# Fitting a nanobody to a NUDIX domain

The site on this NUDIX domain-containing protein from Streptomycetaceae posed a mixed chemical problem. Acidic side chains lay among arginines, close to aromatic and aliphatic surfaces. A binder had to accommodate both kinds of charge and cover nonpolar surface without leaving buried polar groups unpaired.

Target sequence: MSKPWMPREEFVKTLPRALHGCGVLLFDPVGRLLLLHDSYSESRAAQGWPQRWWAPGGLLDAGEAPVDGARRELLEETGLRMDGPLVPIGVDFLPPAEGWPPVTTYFFCGGALTWQQVESITLSEEHDDHQFRQLSEWEDPLSSTMHGRLTALVAAHATGRQVILHCGRPM

Starting nanobody sequence: EVQLVESGGGLVQPGRSLTLSCAASGSISSRRLMGWYRQAPGKQRELVAAIHSTSTEYADSVKGRFTISRDNAKNSIYLQMNSLRPEDTALYYCARLHHYDLLNFYWGQGTQVTVSS

Computed backbone of the complex, before any changes:
Amino acid sequence: MSKPWMPREEFVKTLPRALHGCGVLLFDPVGRLLLLHDSYSESRAAQGWPQRWWAPGGLLDAGEAPVDGARRELLEETGLRMDGPLVPIGVDFLPPAEGWPPVTTYFFCGGALTWQQVESITLSEEHDDHQFRQLSEWEDPLSSTMHGRLTALVAAHATGRQVILHCGRPM
Amino acid sequence: EVQLVESGGGLVQPGRSLTLSCAASGSISSRRLMGWYRQAPGKQRELVAAIHSTSTEYADSVKGRFTISRDNAKNSIYLQMNSLRPEDTALYYCARLHHYDLLNFYWGQGTQVTVSS
């Protein structure tokens, strides 16, 4: 005997759920890494949450491929239109927390910008600053988790590999 | 800096309704994960409702009674709270979450909702 049929919408709600995001690593012509400063971060930092700098990125829309989300978020956040390839370099898994499902974030590298592209960066209101620094110079402004994440992603790109991370740490 | 400002709280009797508002002081993408949290005295804060683009999620305790919505033209999200119960009494916070760190969200001062006879 078969089990009672349920509508597709009811069945889909019984399946595990996750959020999906994207991030893009970009460099200036001398190899300095671009990060954006989140306009919302300051009150969180005063409460002991110091992480305010992020690579361009965000959550995917429904049905959106990670590379398409990466291009869209980059354009929205910086005004940069990337015509060249975005190279997949890794995935970071964040387990469930605070009532949220897990998050899987797909990271890409867009390579080096031209100086004209660097000068053309125009932030949305969601970010109030951007900087290019050597990865080692990012260590002090970032949490050890975020710096470790970026270090692993940069290393993966340099070796032509992809990395799977758990909370920013290689598995 | 973009600020989030909650309003619309108050003292109400059980069974009544309230609408909470959260206004952002600047433009934000509709693709950002926004939500409402609440914290009652002596309890941990809990997620009440969340919205991302057109997708919504609710805590089981409020499902069917509360509705989150977004007005992108006003940079605002709302929480319609119907059939209020004493256990809904809490300080309600609007939050914006970053996908790289769900524990690192910004919220304002909150708006108090008190449900009592």

Nothing was measured: all structures and effects on binding were computed. Residues are numbered sequentially along each chain, without an antibody numbering scheme. Each candidate was made from the running best, initially the starting nanobody, and compared with it.

1. H99F was predicted to leave binding essentially unchanged. In the binder's third binding loop, CDR3, H99 had hydrogen-bonded to the backbone of target C22 and G58. Phenylalanine lost those bonds but still lay against target G57, G58 and L59, and also reached G21 and T105. Added packing may have offset the lost polar contacts. The mutation was not kept.

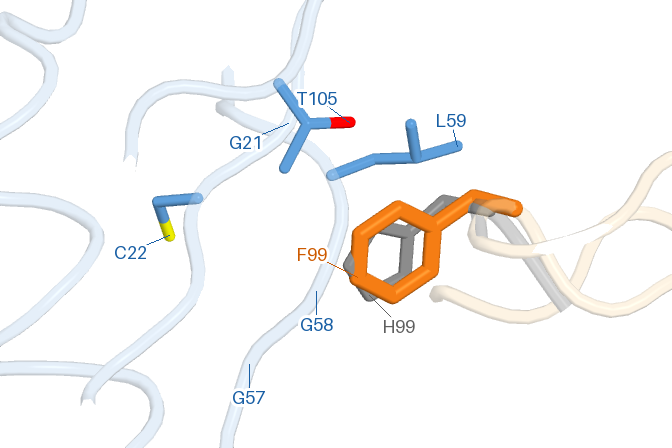
H99F beside target G21, C22, G58 and T105, with the old side chain in gray, the new one in orange and target residues in blue. Dashes in these pictures mark polar contacts in a single prediction; the discussion ignores those that don't recur across predictions.

2. In the model, L33V appeared to be neutral. The shorter valine in CDR1 still touched target L59 and W100, suggesting that either aliphatic side chain could cover this patch. The running best retained leucine.

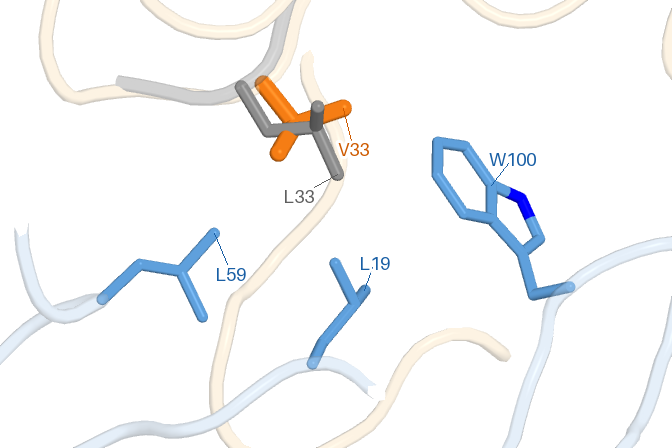
L33V with target L19, L59 and W100.

3. The binding prediction for S27T was no appreciable change. This CDR1 residue kept its backbone hydrogen bond to target E125, and threonine added a bond from its side chain. Such a bond may gain little when water can supply the same interaction. Serine stayed.

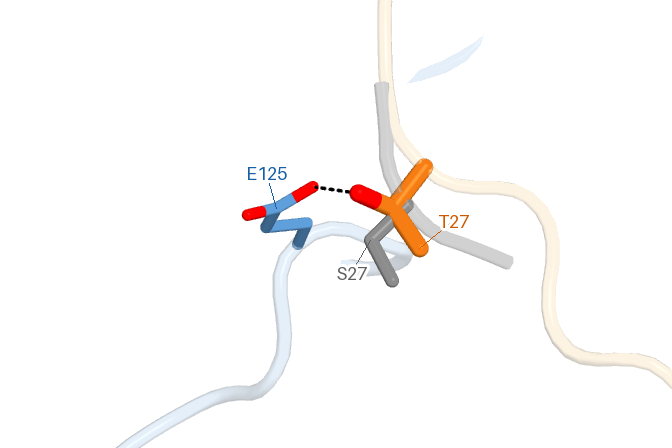
S27T next to target E125.

4. S27G with L97K left predicted binding about the same. Glycine gave up packing against target E125 but preserved the backbone bond, which needs no side chain. In CDR3, lysine rested against target W100 as leucine had, plausibly through its methylene groups. Neither mutation was carried forward.

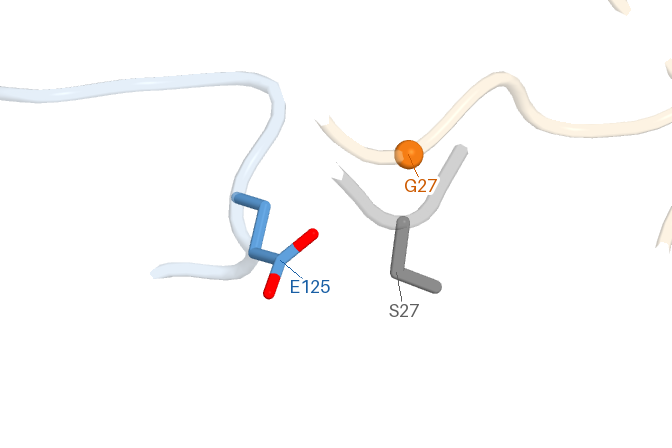
S27G next to target E125.

5. As modelled, S27K with N104E appeared to be neutral. Binder K27 kept the contacts with target E125 without forming a salt bridge. In CDR3, E104 held on to the backbone of target Q51 but lost asparagine's hydrogen bond to R44 and its packing against W49. The contacts did not explain why these losses were tolerated, and the pair was set aside.

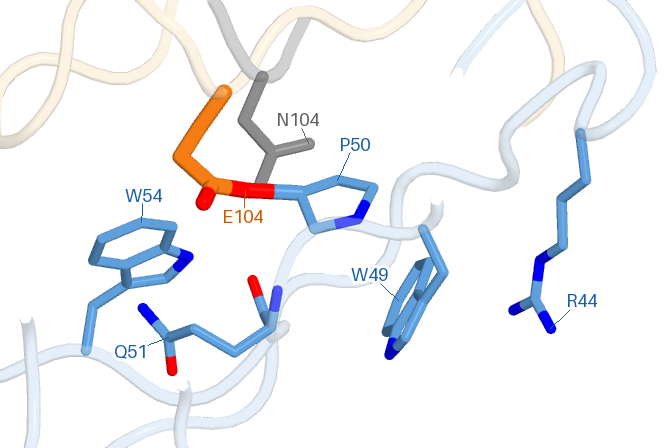
N104E among target R44, W49, Q51 and W54.

6. The binding prediction for F105P was a large gain. The CDR3 phenylalanine had only grazed target R44, whereas the backbone of proline accepted a hydrogen bond from target W49. Elsewhere, binder R96 and D101 formed salt bridges with target E126 and R44, respectively, and the backbone of binder V2 bonded to target S43. Binder R32 lost several contacts, including a salt bridge to target E77. Proline restricts backbone rotation, so it may have favored a loop shape that seated its neighbors better. This candidate became the running best.

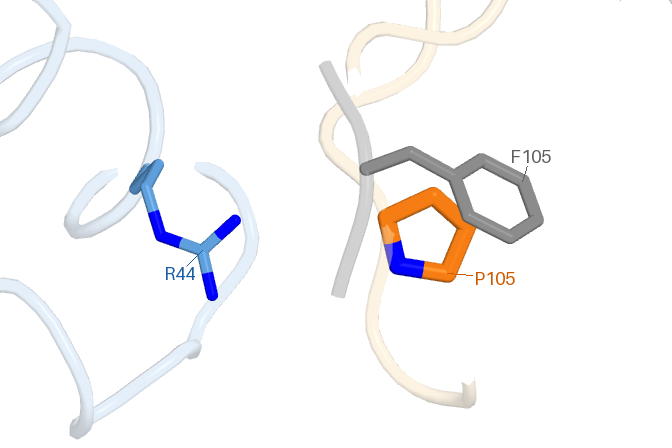
F105P near target R44.

7. H99F, now in the presence of binder P105, again left predicted binding about the same. The ring exchanged a hydrogen bond to the backbone of target C22 for contact with G21 and T105. As before, packing seemed to balance hydrogen bonding, and histidine stayed.

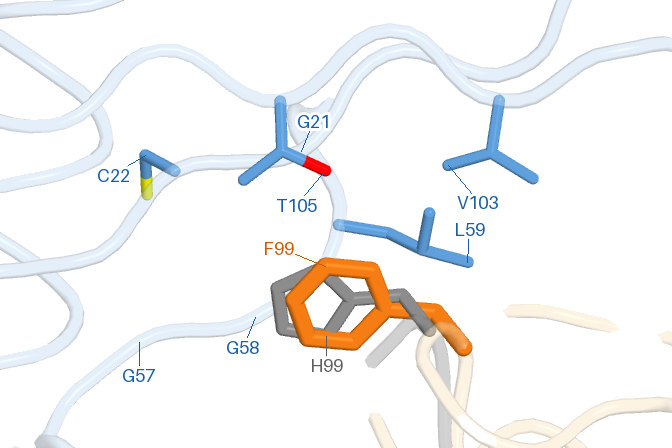
H99F among target G21, C22, G58, L59 and T105.

8. In the model, R31W with Y100L appeared to compromise binding. In CDR1, R31 had formed salt bridges with target D61 and E76, while tryptophan lay against Y40 and E126 instead. In CDR3, leucine lost tyrosine's hydrogen bonds to the backbone of target A55 and P56 and nestled among W54, T105 and F107. Both mutations removed polar contacts, so this comparison alone could not assign the loss to either. The pair was rejected.

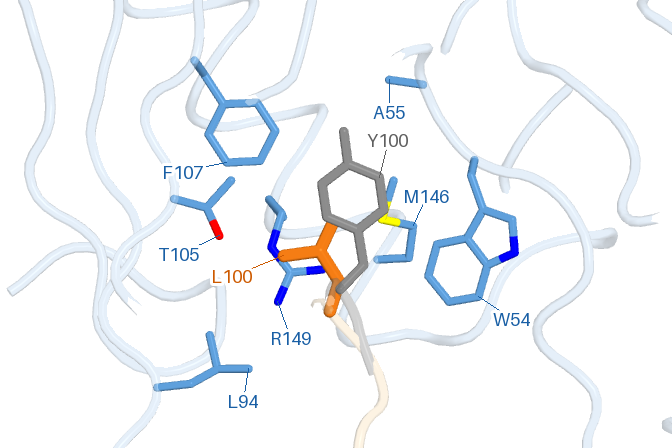
Y100L among target W54, A55, T105 and F107.

9. The binding prediction for Y100L alone was a gain. Leucine again gave up the bonds to the target backbone and contacted W54, T105 and F107. This largely nonpolar pocket may have suited a compact aliphatic group better than a bulky phenol. Y100L joined the running best, and the contrast with the preceding candidate implicated R31W in that loss.

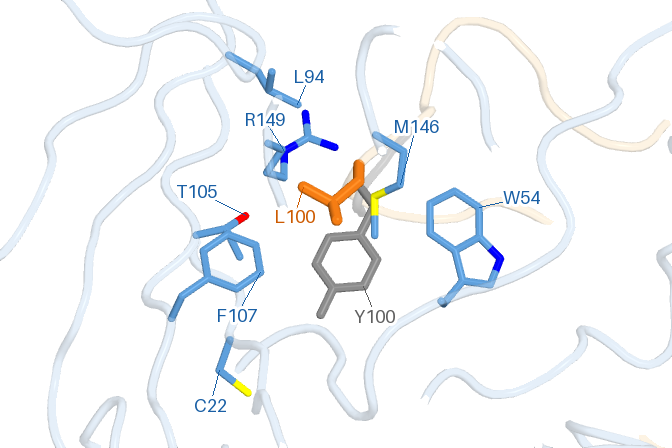
Y100L with target W54, L94, T105 and F107.

10. L102I was predicted to leave binding essentially unchanged. The CDR3 isoleucine maintained contact with target W100 and additionally touched V103. The two isomers apparently covered this surface about equally well, and leucine was retained.

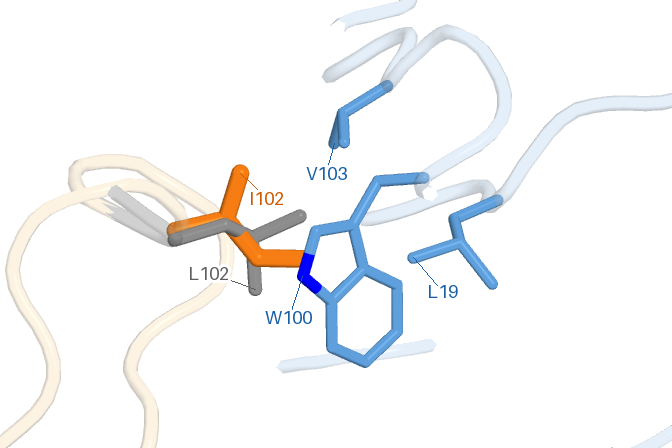
L102I with target L19, W100 and V103.

11. As modelled, L100F appeared to compromise binding. Phenylalanine still met target T105 and F107, but lost W54 and extended to M146 and R149. Leucine had now outranked both aromatic residues tried here, which suggested that shape mattered more than size in this pocket. Leucine stayed.

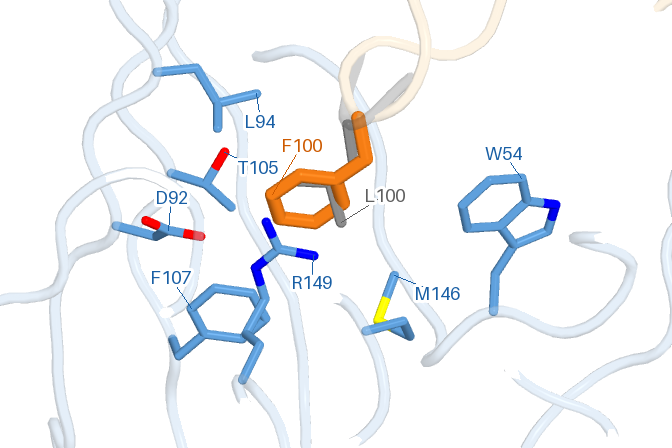
L100F among target W54, T105, F107, M146 and R149.

12. The binding prediction for H99Y was no appreciable change. In the running best, histidine lay against target G58, L59, V103 and T105 without hydrogen bonds. Tyrosine lost V103, reached G21 and G57, and bonded to the backbone of C22 and G58. The cost of stripping water from these polar groups may have cancelled the benefit. The position seemed tolerant of all three rings, and histidine was kept.

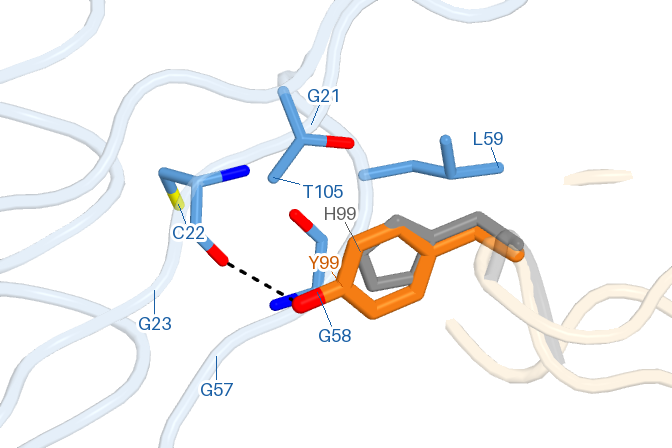
H99Y beside target G21, C22, G57, G58 and L59.

13. R96K was predicted to weaken binding. Lysine preserved this CDR3 position's salt bridge to target D38 and its contact with Y40, but lost the bridge to E126. Arginine's broad guanidinium group probably spanned the two carboxylates in a way that a single ammonium group could not, despite their equal charge. Arginine was retained.

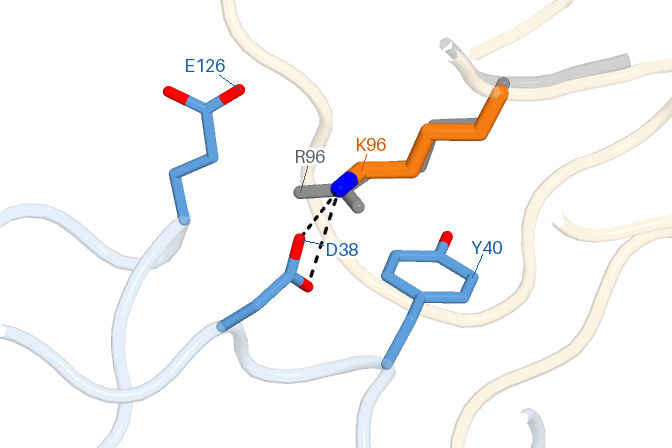
R96K with target D38, Y40 and E126.

14. In the model, S29K with E57L appeared to boost binding. In CDR1, lysine lost serine's backbone hydrogen bond to target E126 and only brushed that residue. In CDR2, glutamate had made marginal contact with target R17, whereas leucine settled against W100 and P101. The new nonpolar contact offered a plausible explanation, but neither mutation was tested alone. Both entered the running best.

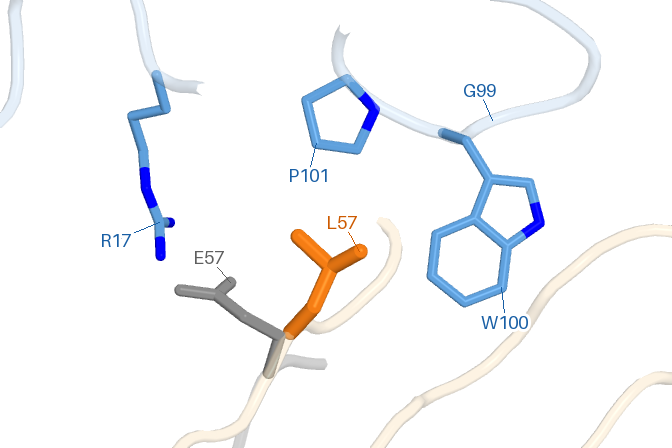
E57L near target R17, W100 and P101.

15. The binding prediction for R31W alone was a loss. Tryptophan again lay against target Y40 and E126, forfeiting the salt bridges to D61 and E76, and binder framework residues V2 and L4 lost contact with target Y40. Pairing with the two acids apparently outweighed any repulsion between binder R31 and nearby target R72. The mutation was rejected.

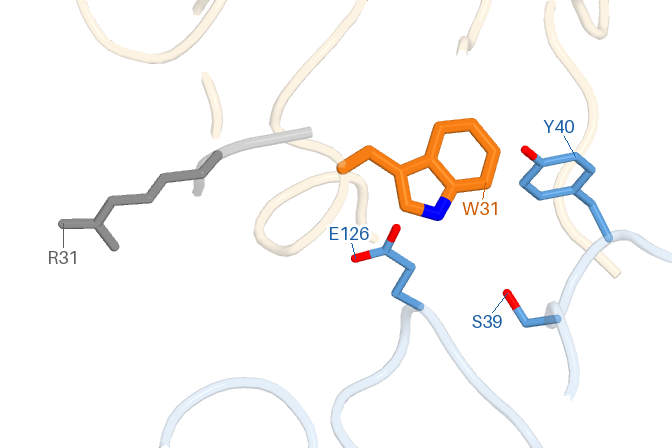
R31W near target S39, Y40 and E126, with the old binder superimposed on the new pose.

The best design overall was candidate 14, which carried S29K, E57L, Y100L and F105P. Its predicted binding ranked far above that of the starting nanobody, and its interface was modelled with confidence.

Final sequence: EVQLVESGGGLVQPGRSLTLSCAASGSIKSRRLMGWYRQAPGKQRELVAAIHSTSTLYADSVKGRFTISRDNAKNSIYLQMNSLRPEDTALYYCARLHHLDLLNPYWGQGTQVTVSS

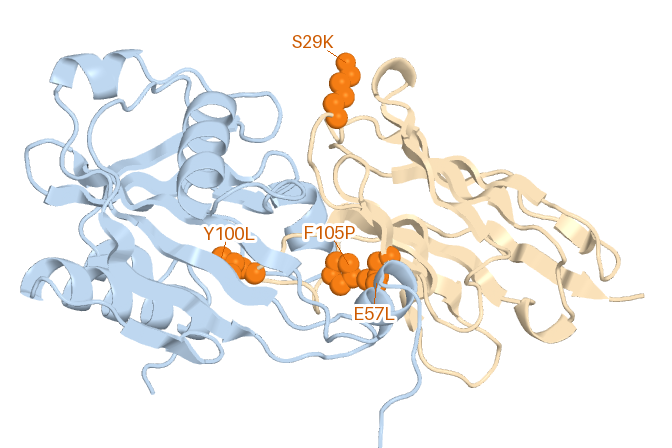
The whole final complex, with the target in pale blue, the binder in pale orange and the side chains that differ from the start as orange spheres.

Taken together, the predictions favored a binder that met the target's acidic groups with arginines: R31 for target D61 and E76, and R96 for target D38 and, in some models, E126. They favored leucine at binder position 100, against target T105 and F107, and strongly preferred proline to phenylalanine at binder position 105, probably for its effect on loop shape. Target W100 was surrounded by nonpolar binder residues, including L33, L47, L97, L102 and L57, the last supported only in combination with K29.

The substitutions to avoid, by these predictions, were tryptophan at binder position 31, lysine at 96 and phenylalanine or tyrosine at 100. Binder position 27 tolerated varied side chains, position 99 accepted each ring tried, and positions 33 and 102 allowed conservative aliphatic exchanges. At these tolerant positions, an extra contact was not enough to improve predicted binding.